Redesigning a minibinder against a Bacillaceae heavy-metal-associated domain-containing protein

A tryptophan on a loop is the most distinctive residue of this site, with aspartates and small polar side chains nearby. It belongs to the target, a heavy-metal-associated domain-containing protein from Bacillaceae, of which the sequence here may be one domain.

Target: MLTHKLSIQNIQEEDEKKIREALYDVWGVRDVELNTETGEATISYNEQSGSIQDFQQAIIDLGYEANKLEE

Starting binder, 93 residues: SPAERARKRRILAKIIPIVREVMREKGGRIKVTQFQDVARRIKQRMEAEGVEAADVGLKQEDVRQALKAVADAKGWVTADQFVAVVREEVGLN

All structures and binding changes below are computed by a model, and none is measured.

At the start, the binder surrounds target Trp27 with Ala39, Ile42 and Lys43 from helix 2, Ala53 and Leu58 from the following loop, and Gln60 and Val63 from helix 3. Each round edits the best design so far, called the reference, and is compared with it.

1. In terms of predicted binding, L58Q/Q60I makes the binder far inferior to the reference. Binder Leu58 originally rests against target Trp27, while binder Gln60 hydrogen-bonds to that tryptophan's backbone and pairs its own backbone with target Ser49. The variant cannot be placed reliably, so its contacts are unknown. Putting an amide beside the indole ring while removing one that serves the backbone plausibly mismatches both spots.

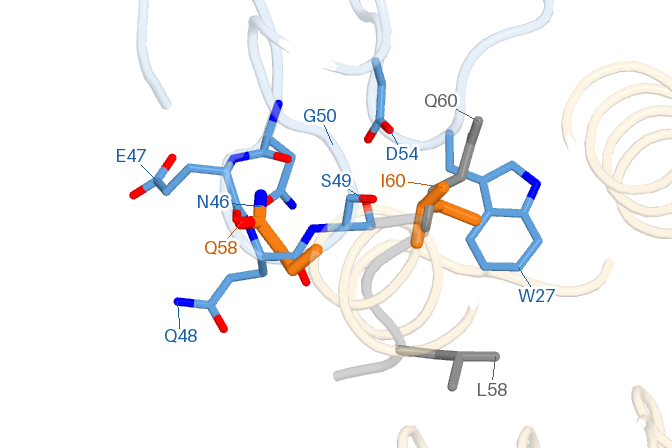
L58Q/Q60I laid onto the reference pose near target Trp27, Ser49 and Asp54, with old side chains gray, new ones orange and target residues blue. Here and below, any dashes link polar atoms that lie close in one sampled model; only those that persist from model to model count as bonds in the text.

2. In silico, R40V/L58Q should lower affinity sharply. In the reference, Arg40 on helix 2 lies against target Asp25, an acidic neighbor that suits its charge. Valine removes that charge, and glutamine again replaces a hydrophobic partner of target Trp27. No dependable complex emerges, and either edit could be responsible.

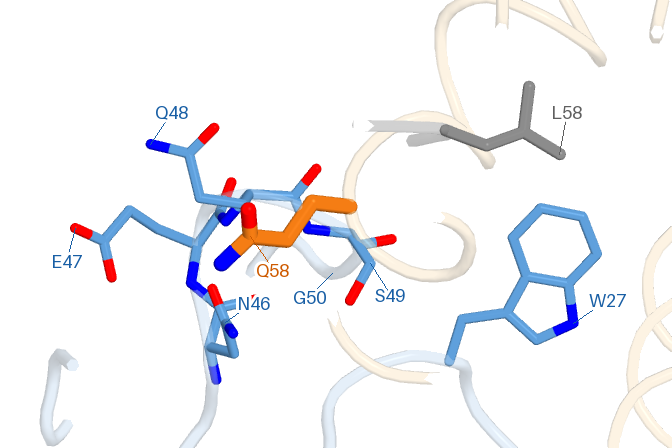
L58Q laid onto the reference pose near target Trp27, Gln48 and Ser49.

3. K43E/R64V leaves a much weaker binder in the model, with no settled placement. Binder Lys43 normally lies along target Asp25, Val26 and Trp27 and donates a hydrogen bond to the backbone of target Tyr24. Glutamate cannot donate that bond and brings negative charge toward the aspartate. It is the likelier culprit, since Arg64 on helix 3 only grazes target Gln57, but the edits are not tested separately.

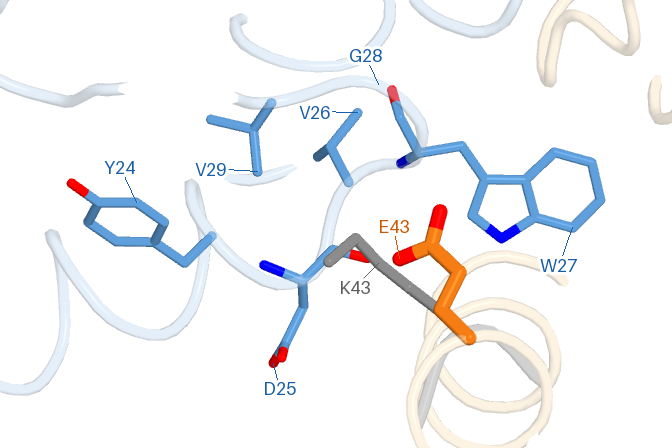
K43E laid onto the reference pose beside target Tyr24 through Val29.

4. With Q60I/R64Y, the binder is expected to bind far less readily, and its position becomes uncertain. Isoleucine has no polar group to offer the backbone of target Trp27, while tyrosine removes a positive charge near target Gln57. Either change to helix 3 may contribute.

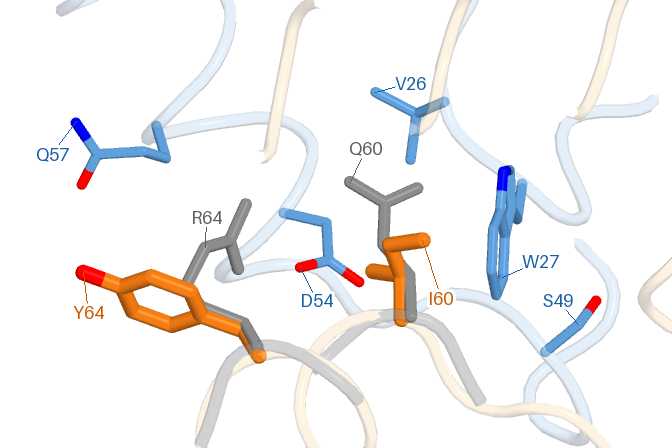
Q60I/R64Y laid onto the reference pose near target Trp27, Asp54 and Gln57.

5. For binding the target, R40M/L58I is predicted to be far inferior to the reference. The new contacts cannot be read with confidence. Both edits look mild, but methionine drops the charge beside target Asp25, and isoleucine branches closer to the backbone than leucine, which may spoil the fit against target Trp27.

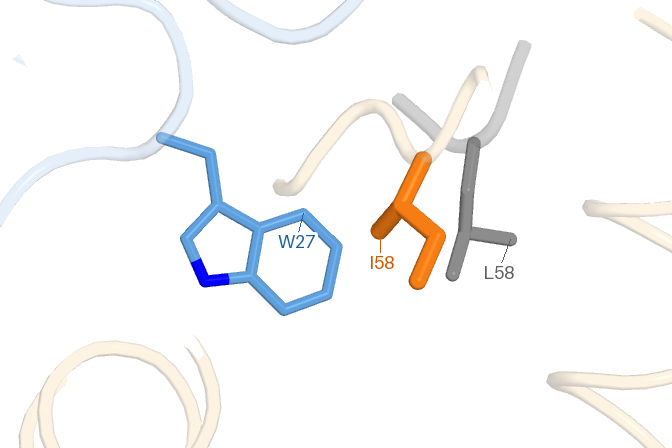
L58I laid onto the reference pose beside target Trp27.

6. By computation, A53Y/Q60Y should greatly reduce affinity. Binder Ala53 and Gln60 both touch target Trp27 in the reference, so a large ring at each position may overcrowd the pocket. That remains a guess, because the variant has no trustworthy bound structure.

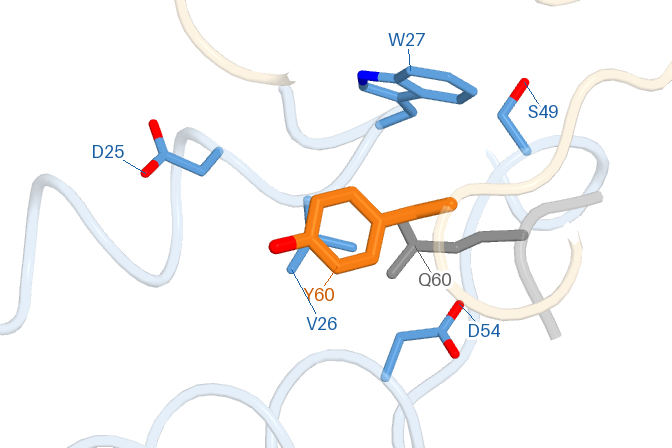
Q60Y with target Val26, Trp27, Ser49 and Asp54.

7. Q36R/A54G gives a stronger predicted binder and becomes the reference. On helix 2, Gln36 hardly reaches target Val26 and Asp61, whereas Arg36 lies against target Ala58 and forms a salt bridge with target Asp61. Binder loop residue 54 stays marginal as glycine. Elsewhere, binder Lys43 gains a hydrogen bond to the backbone of target Val26, and binder Glu52 gains one to target Ser49. Charge pairing is an appealing explanation, though a more flexible loop may also help.

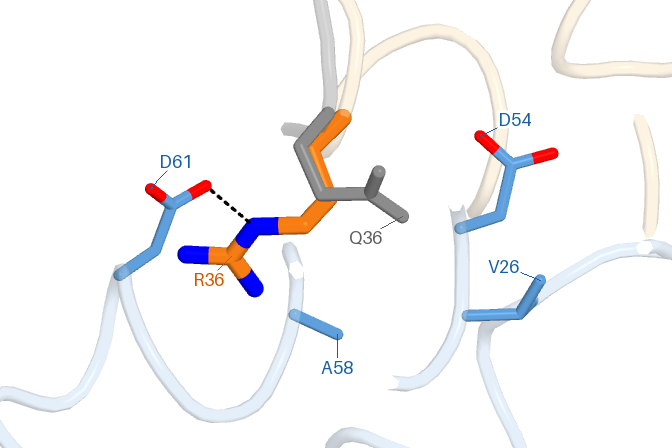
Q36R with target Val26, Ala58 and Asp61.

8. Carrying A53L/Q60I, the binder is modelled as binding far less readily, without a reliable docking position. Leucine adds bulk where alanine meets target Trp27, and isoleucine again removes the amide that bonds to its backbone. Every pairing containing Q60I has fared badly, which casts suspicion on it without isolating it.

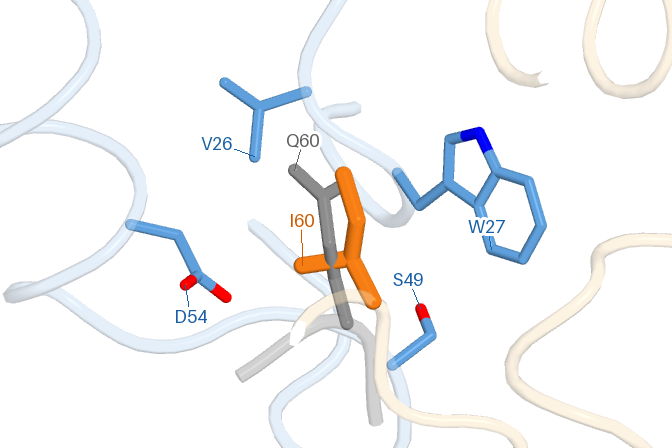
Q60I with target Val26, Trp27, Ser49 and Asp54.

9. In terms of predicted binding, E61Y/A84E is superior to the reference, and both edits are kept. On helix 3, Glu61 hydrogen-bonds to target Ser51. Tyr61 instead leans on target Gln53, retaining the bond from its backbone to target Asp54. Removing a negative charge near that aspartate plausibly helps, even though binder Arg64 loses a salt bridge to it. Position 84 on helix 4 makes no lasting target contact before or after.

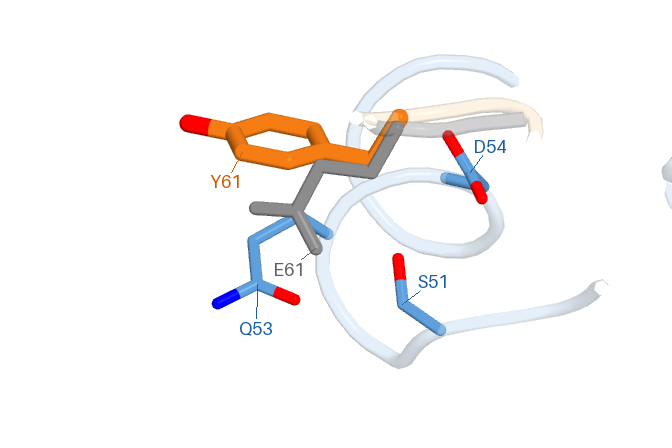
E61Y with target Ser51, Gln53 and Asp54.

10. In silico, R40A/Q60N should lower affinity. Binder Ala40 still touches target Asp25, but without a charge. The shorter Asn60 keeps the bond to the backbone of target Trp27 while losing target Asp54 and Ser49. Binder Gly54 gains backbone hydrogen bonds, yet binder Val63 leaves the tryptophan and Lys43 stops resting on target Val26, suggesting a looser pocket.

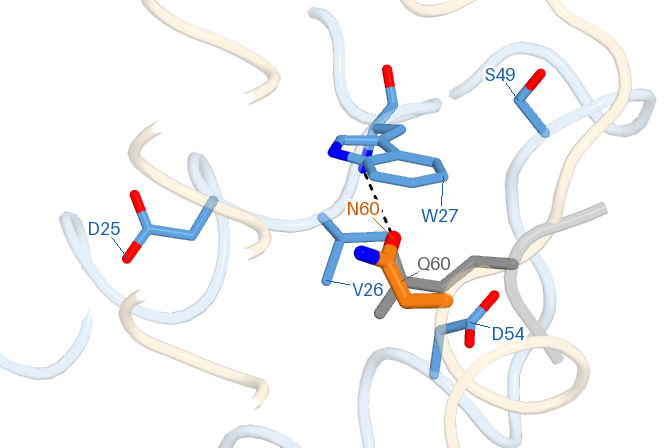
Q60N with target Trp27, Ser49 and Asp54.

11. L58M/Q60M leaves an about equally good binder in the prediction, so the reference stays. Both methionines lie against target Trp27. Binder position 60 gives up its hydrogen bonds to target Trp27 and Ser49, and its backbone bonds to target Asp54 instead. Binder Phe35 and Val56 join the tryptophan as Ala53 leaves it, so flexible hydrophobic packing may be offsetting the lost polar contacts.

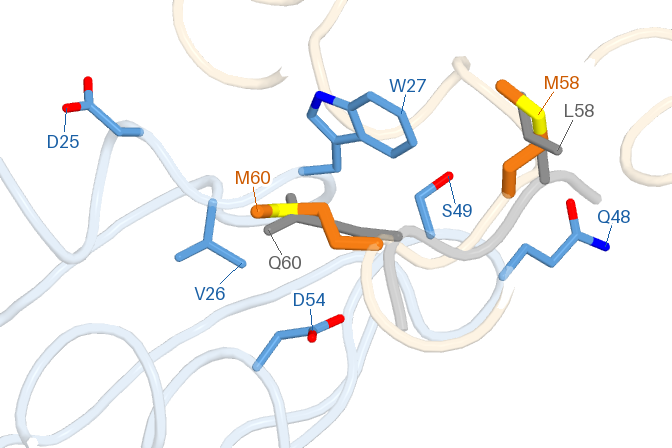
L58M/Q60M with target Val26, Trp27, Ser49 and Asp54.

12. With P17R/A53P, the binder is expected to bind more readily, and both edits carry forward. Pro53 keeps alanine's contact with target Trp27 and adds target Ser49. Binder Met46 now reaches the tryptophan, and the backbone of binder Gly54 bonds to that serine. Proline may steady a useful loop shape. Position 17 on helix 1 has no consistent target contact in either form, though an indirect effect is possible.

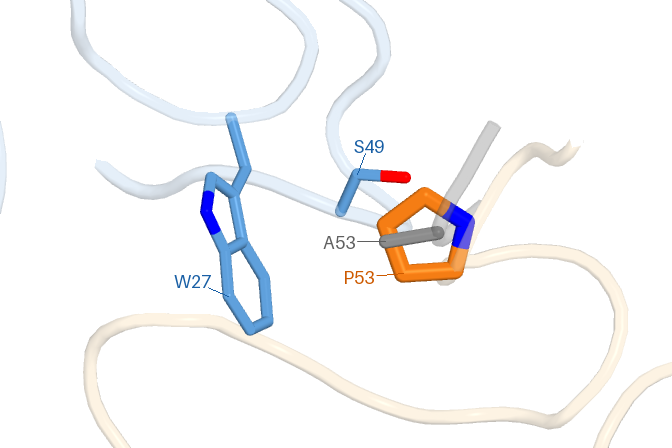
A53P with target Trp27 and Ser49.

13. For target binding, A39T/L58A is computed to be far inferior to the reference. Thr39 preserves alanine's packing and backbone hydrogen bond with target Trp27, but Ala58 scarcely reaches the ring. Binder Pro53 also loses target Ser49, while binder Lys59 picks up target Ser51. A gap left by the missing leucine is the simplest reading, although threonine may share the blame.

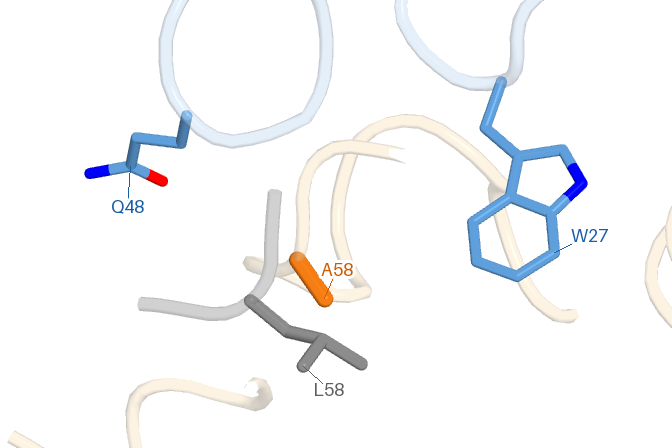
L58A with target Trp27 and Gln48.

14. In silico, A39F/Q60H should raise affinity, and this pair joins the reference. Phe39 retains the packing and backbone bond with target Trp27. His60 reproduces glutamine's contacts, including the bonds to the backbones of target Trp27 and Ser49. The rings may enclose the indole more snugly, though unchanged partners leave the gain largely unexplained. Meanwhile binder Arg36 shifts from target Ala58 and Asp61 to target Ala22 and Asp25.

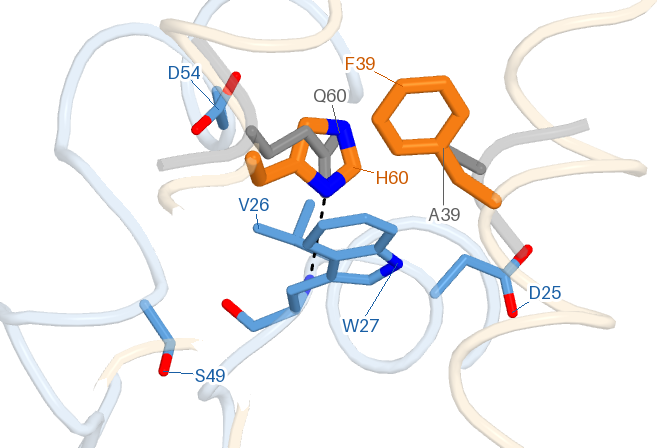
A39F/Q60H with target Val26, Trp27, Ser49 and Asp54.

15. R40F/Y61N leaves a much weaker predicted binder. Phe40 still meets target Asp25 but offers a nonpolar ring to a carboxylate. Asn61 loses tyrosine's contact with target Gln53 and the backbone bond to target Asp54, and binder Arg64 parts from target Gln57. Both flanks of the pocket seem to suffer.

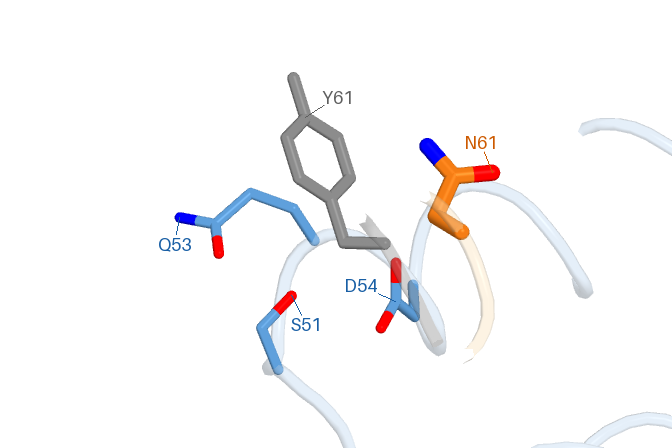
Y61N with target Ser51, Gln53 and Asp54.

16. Given I42F/G54N, the binder is modelled as binding less readily. Phe42 stays against target Trp27, while Asn54 trades glycine's backbone bond to target Ser49 for contact with target Gln48. Binder Lys43 loses its bonds to the backbones of target Val26 and Val29, perhaps displaced by the larger ring next door.

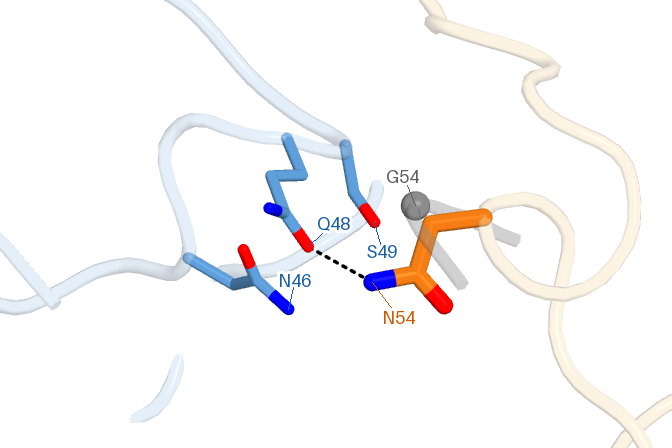
G54N with target Asn46, Gln48 and Ser49.

17. In terms of predicted binding, R36H/L58F is far inferior to the reference. Binder Arg36 forms a salt bridge with target Asp25, which the shorter, mostly neutral histidine only brushes. Phe58 still touches target Trp27, but its bulk may distort the fit. Binder Lys43 again loses its bonds to target Val26 and Val29.

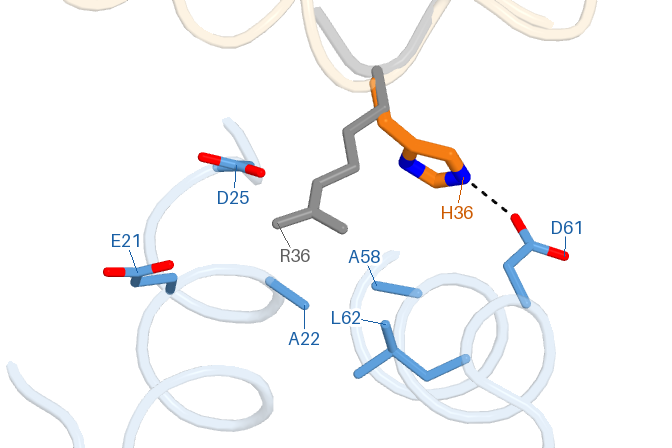
R36H with target Ala22, Asp25 and Asp61.

18. By computation, R36I/Y61K should cut affinity steeply. Ile36 touches target Asp61 instead of Ala22 and Asp25, and cannot form a salt bridge. Binder Lys61 keeps the backbone bond to target Asp54 but loses target Gln53, and the same Lys43 bonds disappear. Positive charge apparently needs the right placement, since adding it here does not rescue the pair.

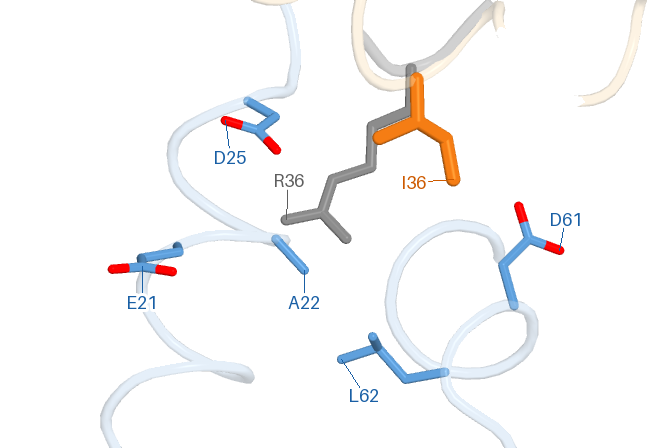
R36I with target Ala22, Asp25 and Asp61.

The best design is the one from round 14, carrying P17R/Q36R/A39F/A53P/A54G/Q60H/E61Y/A84E. It is predicted to bind far better than the start, with a confidently modelled interface.

Final binder: SPAERARKRRILAKIIRIVREVMREKGGRIKVTQFRDVFRRIKQRMEAEGVEPGDVGLKHYDVRQALKAVADAKGWVTADQFVEVVREEVGLN

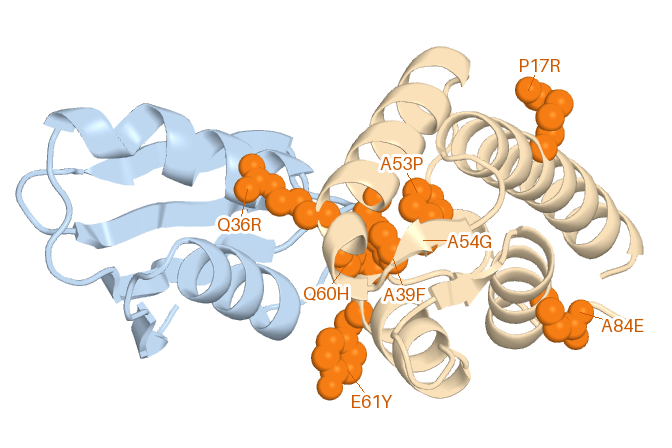
The final complex, with the target pale blue, the binder pale orange and side chains that differ from the start as orange spheres.

The predictions favor a close-fitting pocket for target Trp27, built from binder Phe39, Ile42, Lys43, Met46, Pro53, Leu58, His60 and Val63. Position 58 suits leucine, and position 60 suits histidine or glutamine, which both pack and hydrogen-bond to the target backbone. Methionine is tolerated at the two together. Binder Lys43 ties down the backbone of target Tyr24, Val26 and Val29, while proline and glycine at 53 and 54 suit the loop facing target Ser49.

Around the pocket, the predictions favor arginines at binder positions 36 and 40, near target Asp25, and tyrosine at 61, against target Gln53. They argue against replacing those arginines, putting an acid at 43, using isoleucine or tyrosine at 60, or making 58 small, polar, beta-branched or aromatic. Every edit came paired with another, so these single-position preferences are inferences, firmest where several rounds agree.